User: The target is RNA polymerase subunit sigma-70 from Alphaproteobacteria.

Target sequence: MRRNVARKFDEYLAASARTGDSAAFERLVKHWQPRLIAHAYRLSGEMELARDIVQDSWIDIYKGLPGLKNIVVFPAWAYRIVTRRTADAIRKITRKRRDGDALAAEPEEKDHSQADIEAQADRTPLNRAMAELSKEQHAAIGLHYIEGFSITEISIALKVPAGTVKTRLMHARHNLRAALEGENKNDQT

Starting minibinder: FAGMSDDDFLRYLFTILLEGAISGDPAILRLYAGLPPEDRRRAQRVLMDALNEDPEAYARRVQ

Modelled complex:
């Protein structure tokens, strides 16, 4: 399905849900849930945590939707709610580890854990270059190229300045282009 | 994939390639690896073109 058509339909659903149409809200949930889970996963690295975050995020989205003045920004606004809850969840996990859990292991480095490194060894050059990007760069790339968000929409979704979004995309694009060019040089045709 | 336009199919290929690379999800990686080599090359060309395009121009084109 083309993104432009799906986005216009989602704006209609969000406008209907904003006025209390529960069937429109259910359809909105069904359409956006996989995308919001992917977003939470990119930021957290944990699928079951990501599912829980998005479940709670829908409560916030439902409660906040009547106050959303500009329905056109609904996608970026919904993603921001998920961003905030993901950050809160990570902070809570970090705090519990410091408070003396019996398994008080060092906090794991984002994007560069031993599990991530081992998975990277099974990847193509493009996949390895992608895995070396920060979680913040992953999120910006996913929002831009998969969801089709503008720099402004990504700035809203991630709660960072537009200049930061531009820099994250610039560096990520540079590294990914270099990986793809290496693959093309090995292809005779 | 019955009834899918050429643009929808290219978007599907691009999404599988990119999401597989971002997530490292074995199911997505296997799905991509199982595609015909021609389709994998098309996905890479679409990705390279997108990476060469100015981000603001890209967003305007796909919105």
């Amino acid at each position: 399905m083309r993104r432009n058509v799906a986005r216009k339909f989602d704006e209609y659903l969000a406008a209907s849900a904003r006025t209390g149409d529960s069937a429109a809200f259910e359809r909105l949930v069904k359409h956006w849930q996989p995308r919001l889970i992917a977003h939470a996963y990119r930021l957290s690295g944990e699928m079951e945590l990501a599912r829980d975050i998005v479940q709670d995020s829908w409560i916030d989205i439902y409660k906040g939707l009547p106050g959303l003045k500009n329905i056109v920004v609904f996608p970026a606004w919904a993603y921001r709610i998920v961003t905030r809850r993901t950050a809160d969840a990570i902070r809570k996990i970090t705090r519990k580890r410091r408070d003396g859990d019996a398994l008080a292991a060092e906090p794991e480095e984002k994007d560069h854990s031993q599990a991530d490194i081992e998975a990277q060894a099974d990847r193509t050059p493009l996949n390895r270059a992608m895995a070396e990007l920060s979680k913040e760069q992953h999120a910006a790339i996913g929002l831009h190229y998969i969801e089709g968000f503008s720099i402004t929409e990504i700035s809203i979704a991630l709660k960072v300045p537009a200049g930061t979004v531009k820099t994250r995309l610039m560096h990520a694009r540079h590294n990914l282009r270099a990986a793809l060019e290496g693959e093309n040089k090995n292809d005779q045709t | 994939f019955a009834g899918m336009s050429d643009d929808d199919f290219l978007r599907y290929l691009f999404t599988i390639l990119l999401e597989g690379a971002i997530s490292g999800d074995p199911a997505i990686l296997r799905l991509y690896a199982g595609l015909p080599p021609e389709d994998r090359r098309r996905a890479q060309r679409v990705l390279m073109d997108a990476l060469n395009e100015d981000p603001e121009a890209y967003a305007r084109r796909v919105q």

Model: All structures and outcomes here are computed predictions, with no experimental testing behind them.

User: Does Val62Leu make this a better or a worse binder?

Model: A worse one, by prediction, so the starting design remains the parent. In the binder's fourth helix, valine only grazes the target's Arg3 and Gly148, and the larger leucine does the same. The contacts don't explain the decline.

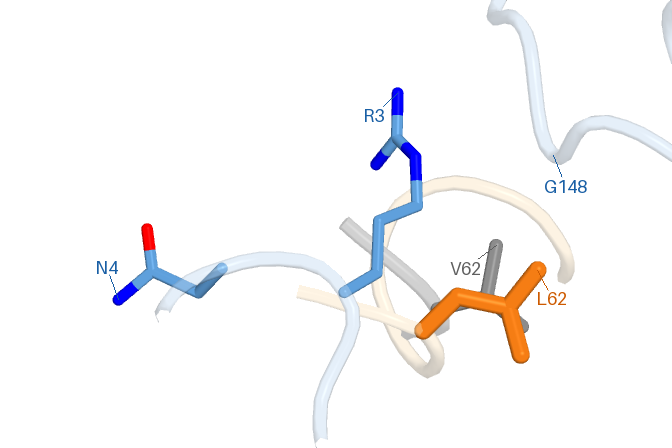
Val62Leu near target Arg3, Asn4 and Gly148, with the old side chain gray, the new one orange and target residues blue. Dashes in these pictures mark polar contacts in a single prediction; only those that persist from model to model count as bonds in the text.

User: Tell me whether Gln63Arg affects binding.

Model: It seems to: predicted binding improves greatly, and this mutant becomes the parent. The binder's terminal glutamine hardly reaches the target, whereas arginine forms a salt bridge with target Glu153 and rests against target Arg7, despite their like charges. Binder Phe14 also gains packing on target Ile141 and Ile146. Anchoring the tail may help seat the whole binder.

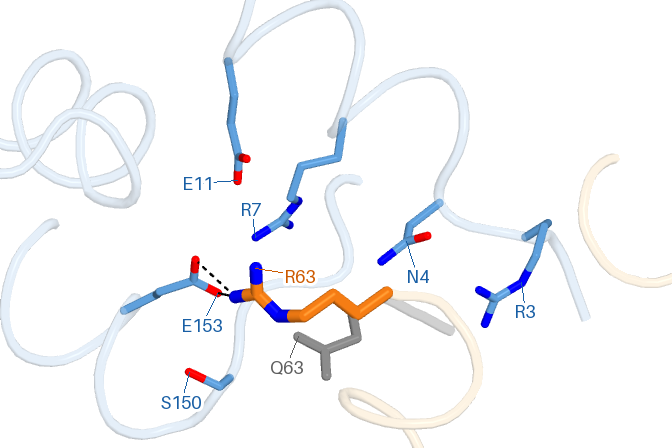
Gln63Arg with target Arg3, Asn4, Arg7, Ser150 and Glu153.

User: I'm tempted to drop Arg63Lys from the panel. Would I miss a better binder?

Model: No, it is predicted to bind about the same, and Arg63 stays. Lysine loses the packing on target Arg7 but keeps the salt bridge to Glu153, suggesting that reaching this glutamate matters more.

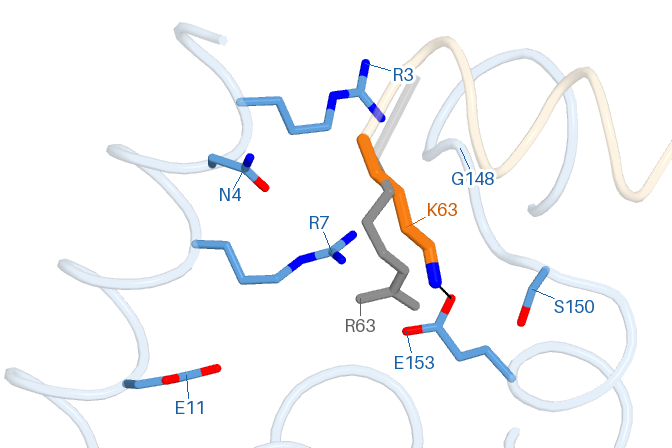
Arg63Lys with target Arg7, Ser150 and Glu153.

User: Would you expect Arg11Gln to bind less well than the parent?

Model: Yes, much weaker binding is expected. Arg11, in the binder's first helix, packs on target Ile146, while the shorter glutamine merely brushes target Arg3 and Tyr145. The binder shifts, and its Phe14 leaves target Ile141 and Ile146.

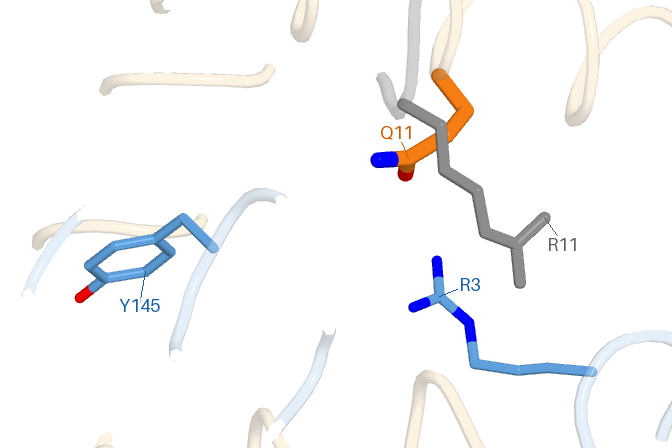
Arg11Gln near target Arg3 and Tyr145, with the old binder laid onto the new pose.

User: Is Arg11Thr better or worse?

Model: Far worse, by prediction. Threonine also misses target Ile146, and binder Phe14 loses the same packing. Both mutants suggest that arginine's long side chain helps hold this helix against the hydrophobic patch, so Arg11 stays.

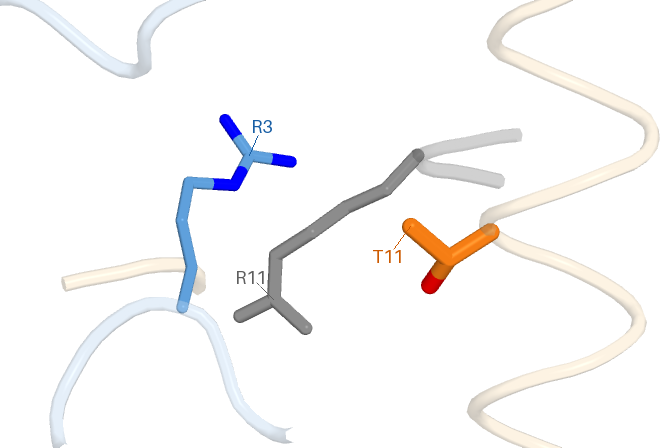
Arg11Thr near target Arg3, with the old binder laid onto the new pose.

User: Do Gln44Gly, Ala50Val, Leu51Ile and Glu53Ile together affect binding?

Model: They seem to: predicted binding weakens sharply. These positions lie in the binder's third helix and the following loop. In the parent, Gln44 hydrogen-bonds to target Asn184, Ala50 sits on target Tyr145, Leu51 packs on target Arg173, Leu176 and Arg177, and Glu53's backbone bonds to Arg173. Glycine and beta-branched residues could destabilize the helix, but the mutant has no reliable placement, and no single mutation can be blamed.

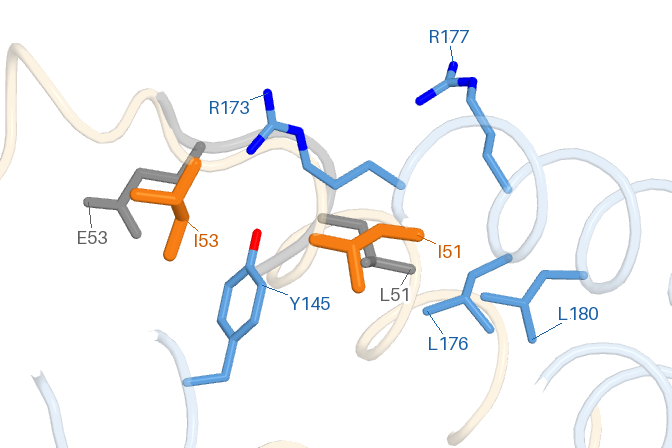
Leu51Ile and Glu53Ile with target Tyr145, Arg173, Leu176, Arg177 and Leu180.

User: Would skipping Leu29Lys mean missing a better binder?

Model: No, predicted binding is comparable, so Leu29 stays. In the binder's second helix, lysine trades packing on target Arg123 and Asn127 for a salt bridge with Asp122, keeping the backbone hydrogen bond to Asn127. The exchange appears to be even.

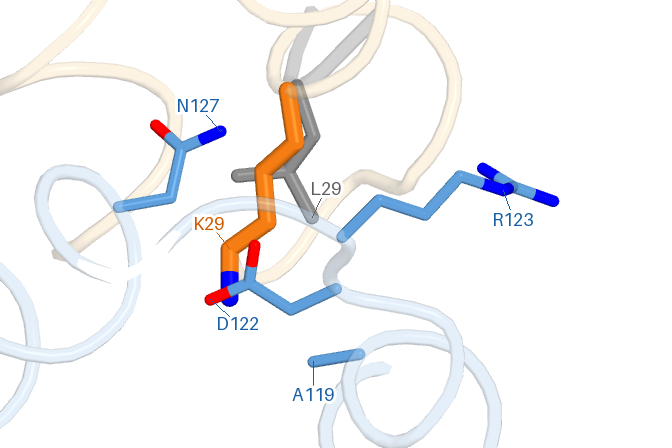
Leu29Lys with target Ala119, Asp122, Arg123 and Asn127.

User: Should a mutant with Leu47Phe, Met48Ser, Leu51Tyr and Tyr58Val bind less well?

Model: Yes, far weaker binding is anticipated. The parent's Leu47, Met48 and Leu51 cover the target helix around Arg177 and Leu180, while its Tyr58, in the fourth helix, lies on target His144 and Tyr145. The new rings may crowd the interface and the smaller residues leave gaps, but without a dependable pose that is conjecture.

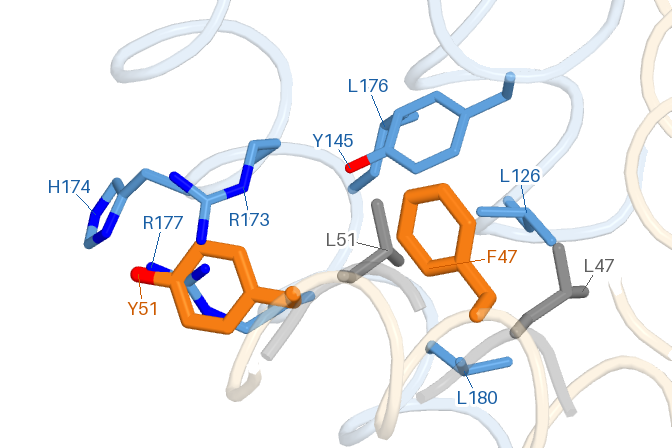
Leu51Tyr and Leu47Phe near target Tyr145, Arg173, Arg177 and Leu180, with the mutant laid onto the parent's pose.

User: Does Thr15Ser make a better or a worse binder?

Model: Neither; it stays comparable in the prediction and isn't adopted. Both residues, in the binder's first helix, just skim target Ile146, so the lost methyl group probably contributes little.

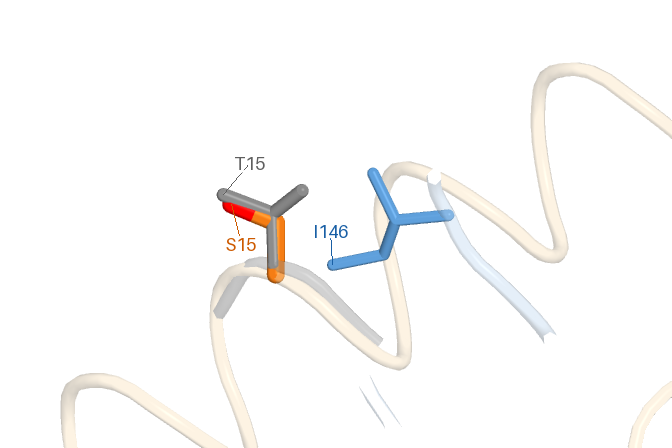
Thr15Ser beside target Ile146.

User: Tell me whether combining Leu10Ala, Gln44Lys, Tyr58Arg and Arg63Gln changes binding.

Model: It seems to: modelled binding falls steeply. Lys44 gains salt bridges to target Glu183 and Asp187, but Arg58 lacks tyrosine's hydrogen bond to the backbone of target Tyr145. Gln63 gives up the Glu153 salt bridge, and Ala10, in the first helix, loses a faint touch on Tyr145. The binder shifts, pulling its Arg11 and Phe14 off target Ile146. The mutations' separate effects are unknown.

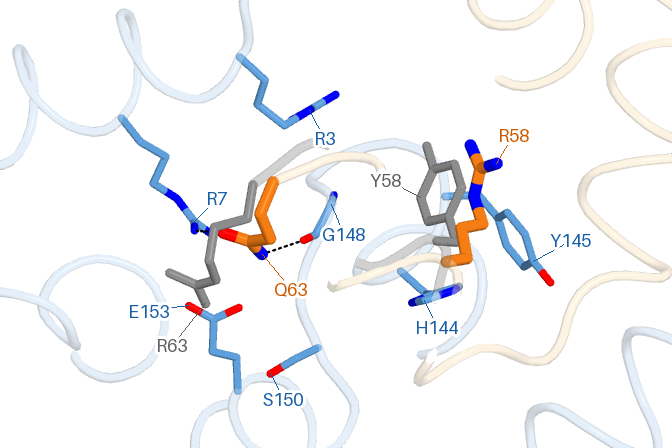
Arg63Gln and Tyr58Arg with target Arg7, His144, Tyr145 and Glu153.

User: If I drop the mutant with Ser23Arg, Tyr32Gln, Ala33Tyr and Ala50Gly, do I miss a better binder?

Model: No, drop it; predicted binding declines greatly. Tyr32, in the binder's second helix, packs on target Thr124 and Leu126 and hydrogen-bonds to Glu183, while glutamine holds on to none of them. Gly50 nearly lets go of target Tyr145, and binder Phe14 again loses its hydrophobic patch. Arg23 and Tyr33 newly pack on target Ile146 and Thr124, respectively, apparently without compensating.

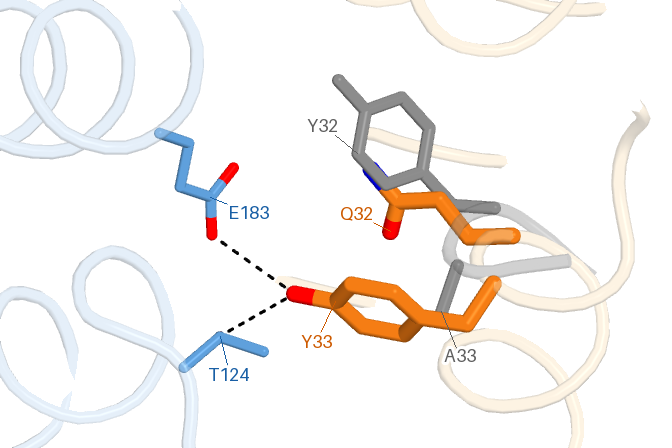
Tyr32Gln and Ala33Tyr near target Thr124 and Glu183, with the old binder laid onto the new pose.

User: Would you anticipate weaker binding with Leu10Phe, Met48Glu, Leu51Phe and Arg63Ser?

Model: Yes, much weaker binding is predicted, with no trustworthy pose. Glu48 would bring a negative charge near target Glu181, Phe51 might not fit leucine's place, and Ser63 cannot form the salt bridge to target Glu153. Phe10 enlarges a residue that only grazed the target. Any of these could contribute.

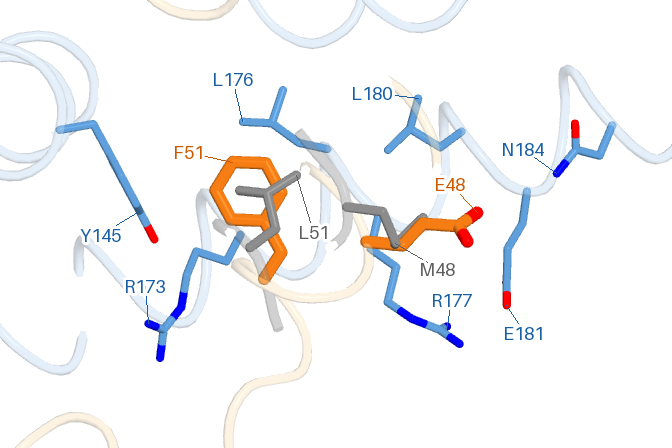
Leu51Phe and Met48Glu with target Arg173, Leu176, Arg177, Leu180 and Glu181.

User: Do Ala21Leu, Ile22Leu, Gln44His and Leu51Asp give a better or a worse binder?

Model: A far worse one, by prediction, and its position is uncertain. In the parent's first helix, Ala21 nestles against target Met130 and Ala131, possibly leaving no room for leucine, and Ile22 meets target Tyr41 and Arg42. His44 replaces a hydrogen-bonding glutamine, and Asp51 would put a charge beside target Leu176. Every mutant replacing Leu51 has lost a reliable pose, though always with other mutations present.

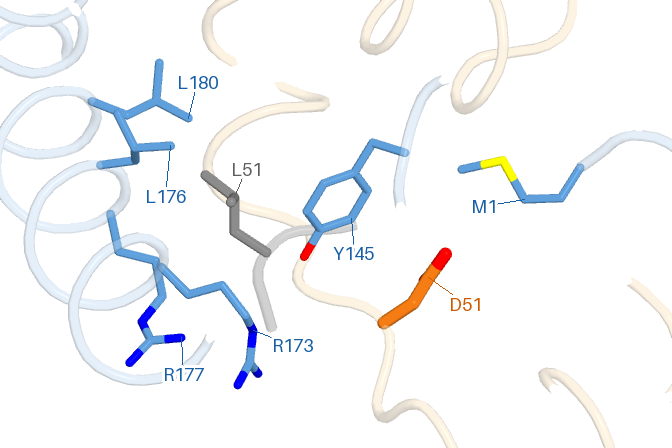
Leu51Asp near target Tyr145, Arg173, Leu176 and Arg177, with the mutant laid onto the parent's pose.

User: Do Tyr32Phe, Glu38Arg, Ala59Arg and Val62Arg affect binding?

Model: They don't appear to in the prediction, so the parent stands. Phe32 loses the hydrogen bond to target Glu183 but still packs on Thr124 and Leu126, suggesting that the ring matters more than the hydroxyl. Position 38, in the third helix, stays clear of the target. In the fourth helix, Arg59 rests on target Ser150 as alanine did, and Arg62 meets target Arg3 despite their like charges.

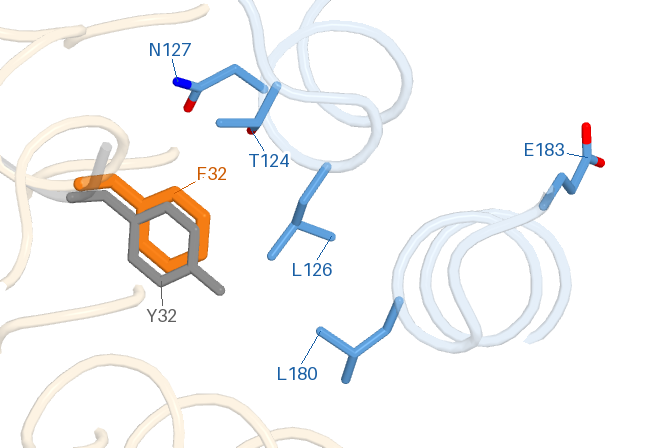
Tyr32Phe with target Thr124, Leu126 and Glu183.

User: Would leaving out the combination of Gln44Lys, Met48Leu, Tyr58Arg and Arg63Gln cost me a better binder?

Model: No, its predicted binding is far weaker. Leu48 preserves methionine's contacts, and Lys44 pairs with target Glu183. But Arg58 again lacks the hydrogen bond to target Tyr145, Gln63 misses target Glu153, and the binder slides off target Ile146. The earlier mutant sharing Lys44, Arg58 and Gln63 behaves similarly, casting suspicion on that set.

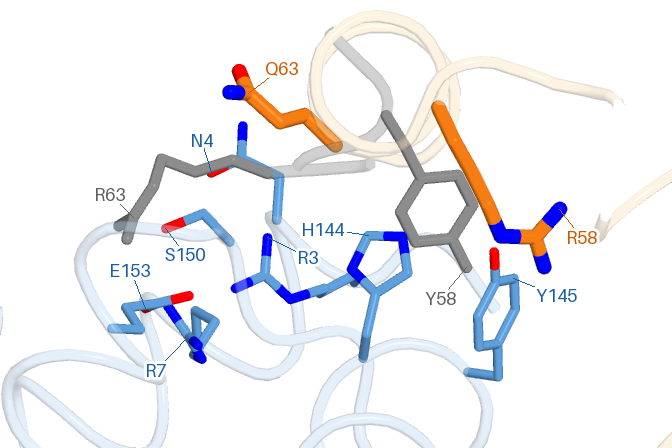
Arg63Gln and Tyr58Arg with target Arg3, Asn4, His144, Tyr145 and Glu153.

User: Would you expect Leu10Met, Met48Arg, Tyr58His and Arg63Gln to bind less well than the parent?

Model: No, better binding is expected, and this mutant becomes the parent. Met10 packs on target Tyr145, which leucine only brushed. His58 keeps a ring against target His144 and Tyr145, though without tyrosine's hydrogen bond. Gln63 now hydrogen-bonds to target Glu153 and the Gly148 backbone, so a positive charge isn't essential there. Arg48 largely gives up methionine's packing. The gain can only be credited to the combination.

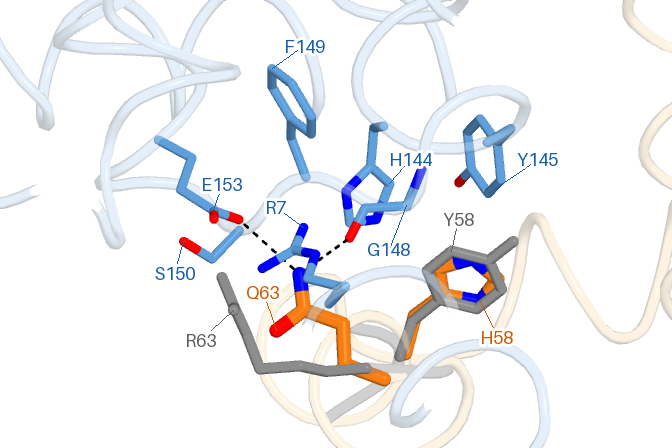
Arg63Gln and Tyr58His with target His144, Tyr145, Gly148 and Glu153.

User: Which design is best overall, and what does this target want from a binder?

Model: That last mutant, which is predicted to bind far better than the start and has a confidently modelled interface. With Gln63 restored, it differs from the start only by Leu10Met, Met48Arg and Tyr58His.

Final sequence: FAGMSDDDFMRYLFTILLEGAISGDPAILRLYAGLPPEDRRRAQRVLRDALNEDPEAHARRVQ

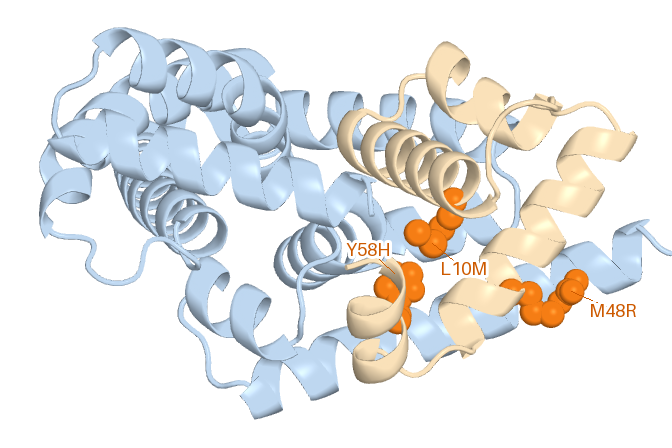
The final complex, with the target pale blue, the binder pale orange and side chains that differ from the start as orange spheres.

The predictions favor hydrophobic binder residues at 14, 17 and 18 over the target's Leu126, Met130, Ile141, Tyr145 and Ile146, supported by Arg11 and perhaps Met10. They favor a residue at 63 that reaches target Glu153, whether arginine, lysine or, in the right setting, glutamine. Combined mutations suggest keeping Leu51 against target Arg173, Leu176 and Arg177, and aromatic rings at binder positions 32 and 58. Positions 15 and 29 tolerate the substitutions tried.

The predictions disfavor shortening Arg11 to glutamine or threonine, leucine at 62, extensive changes to the third helix's contact face, and Lys44, Arg58 and Gln63 together. New salt bridges do not guarantee better predicted binding, particularly when binder Phe14 loses its hydrophobic seat.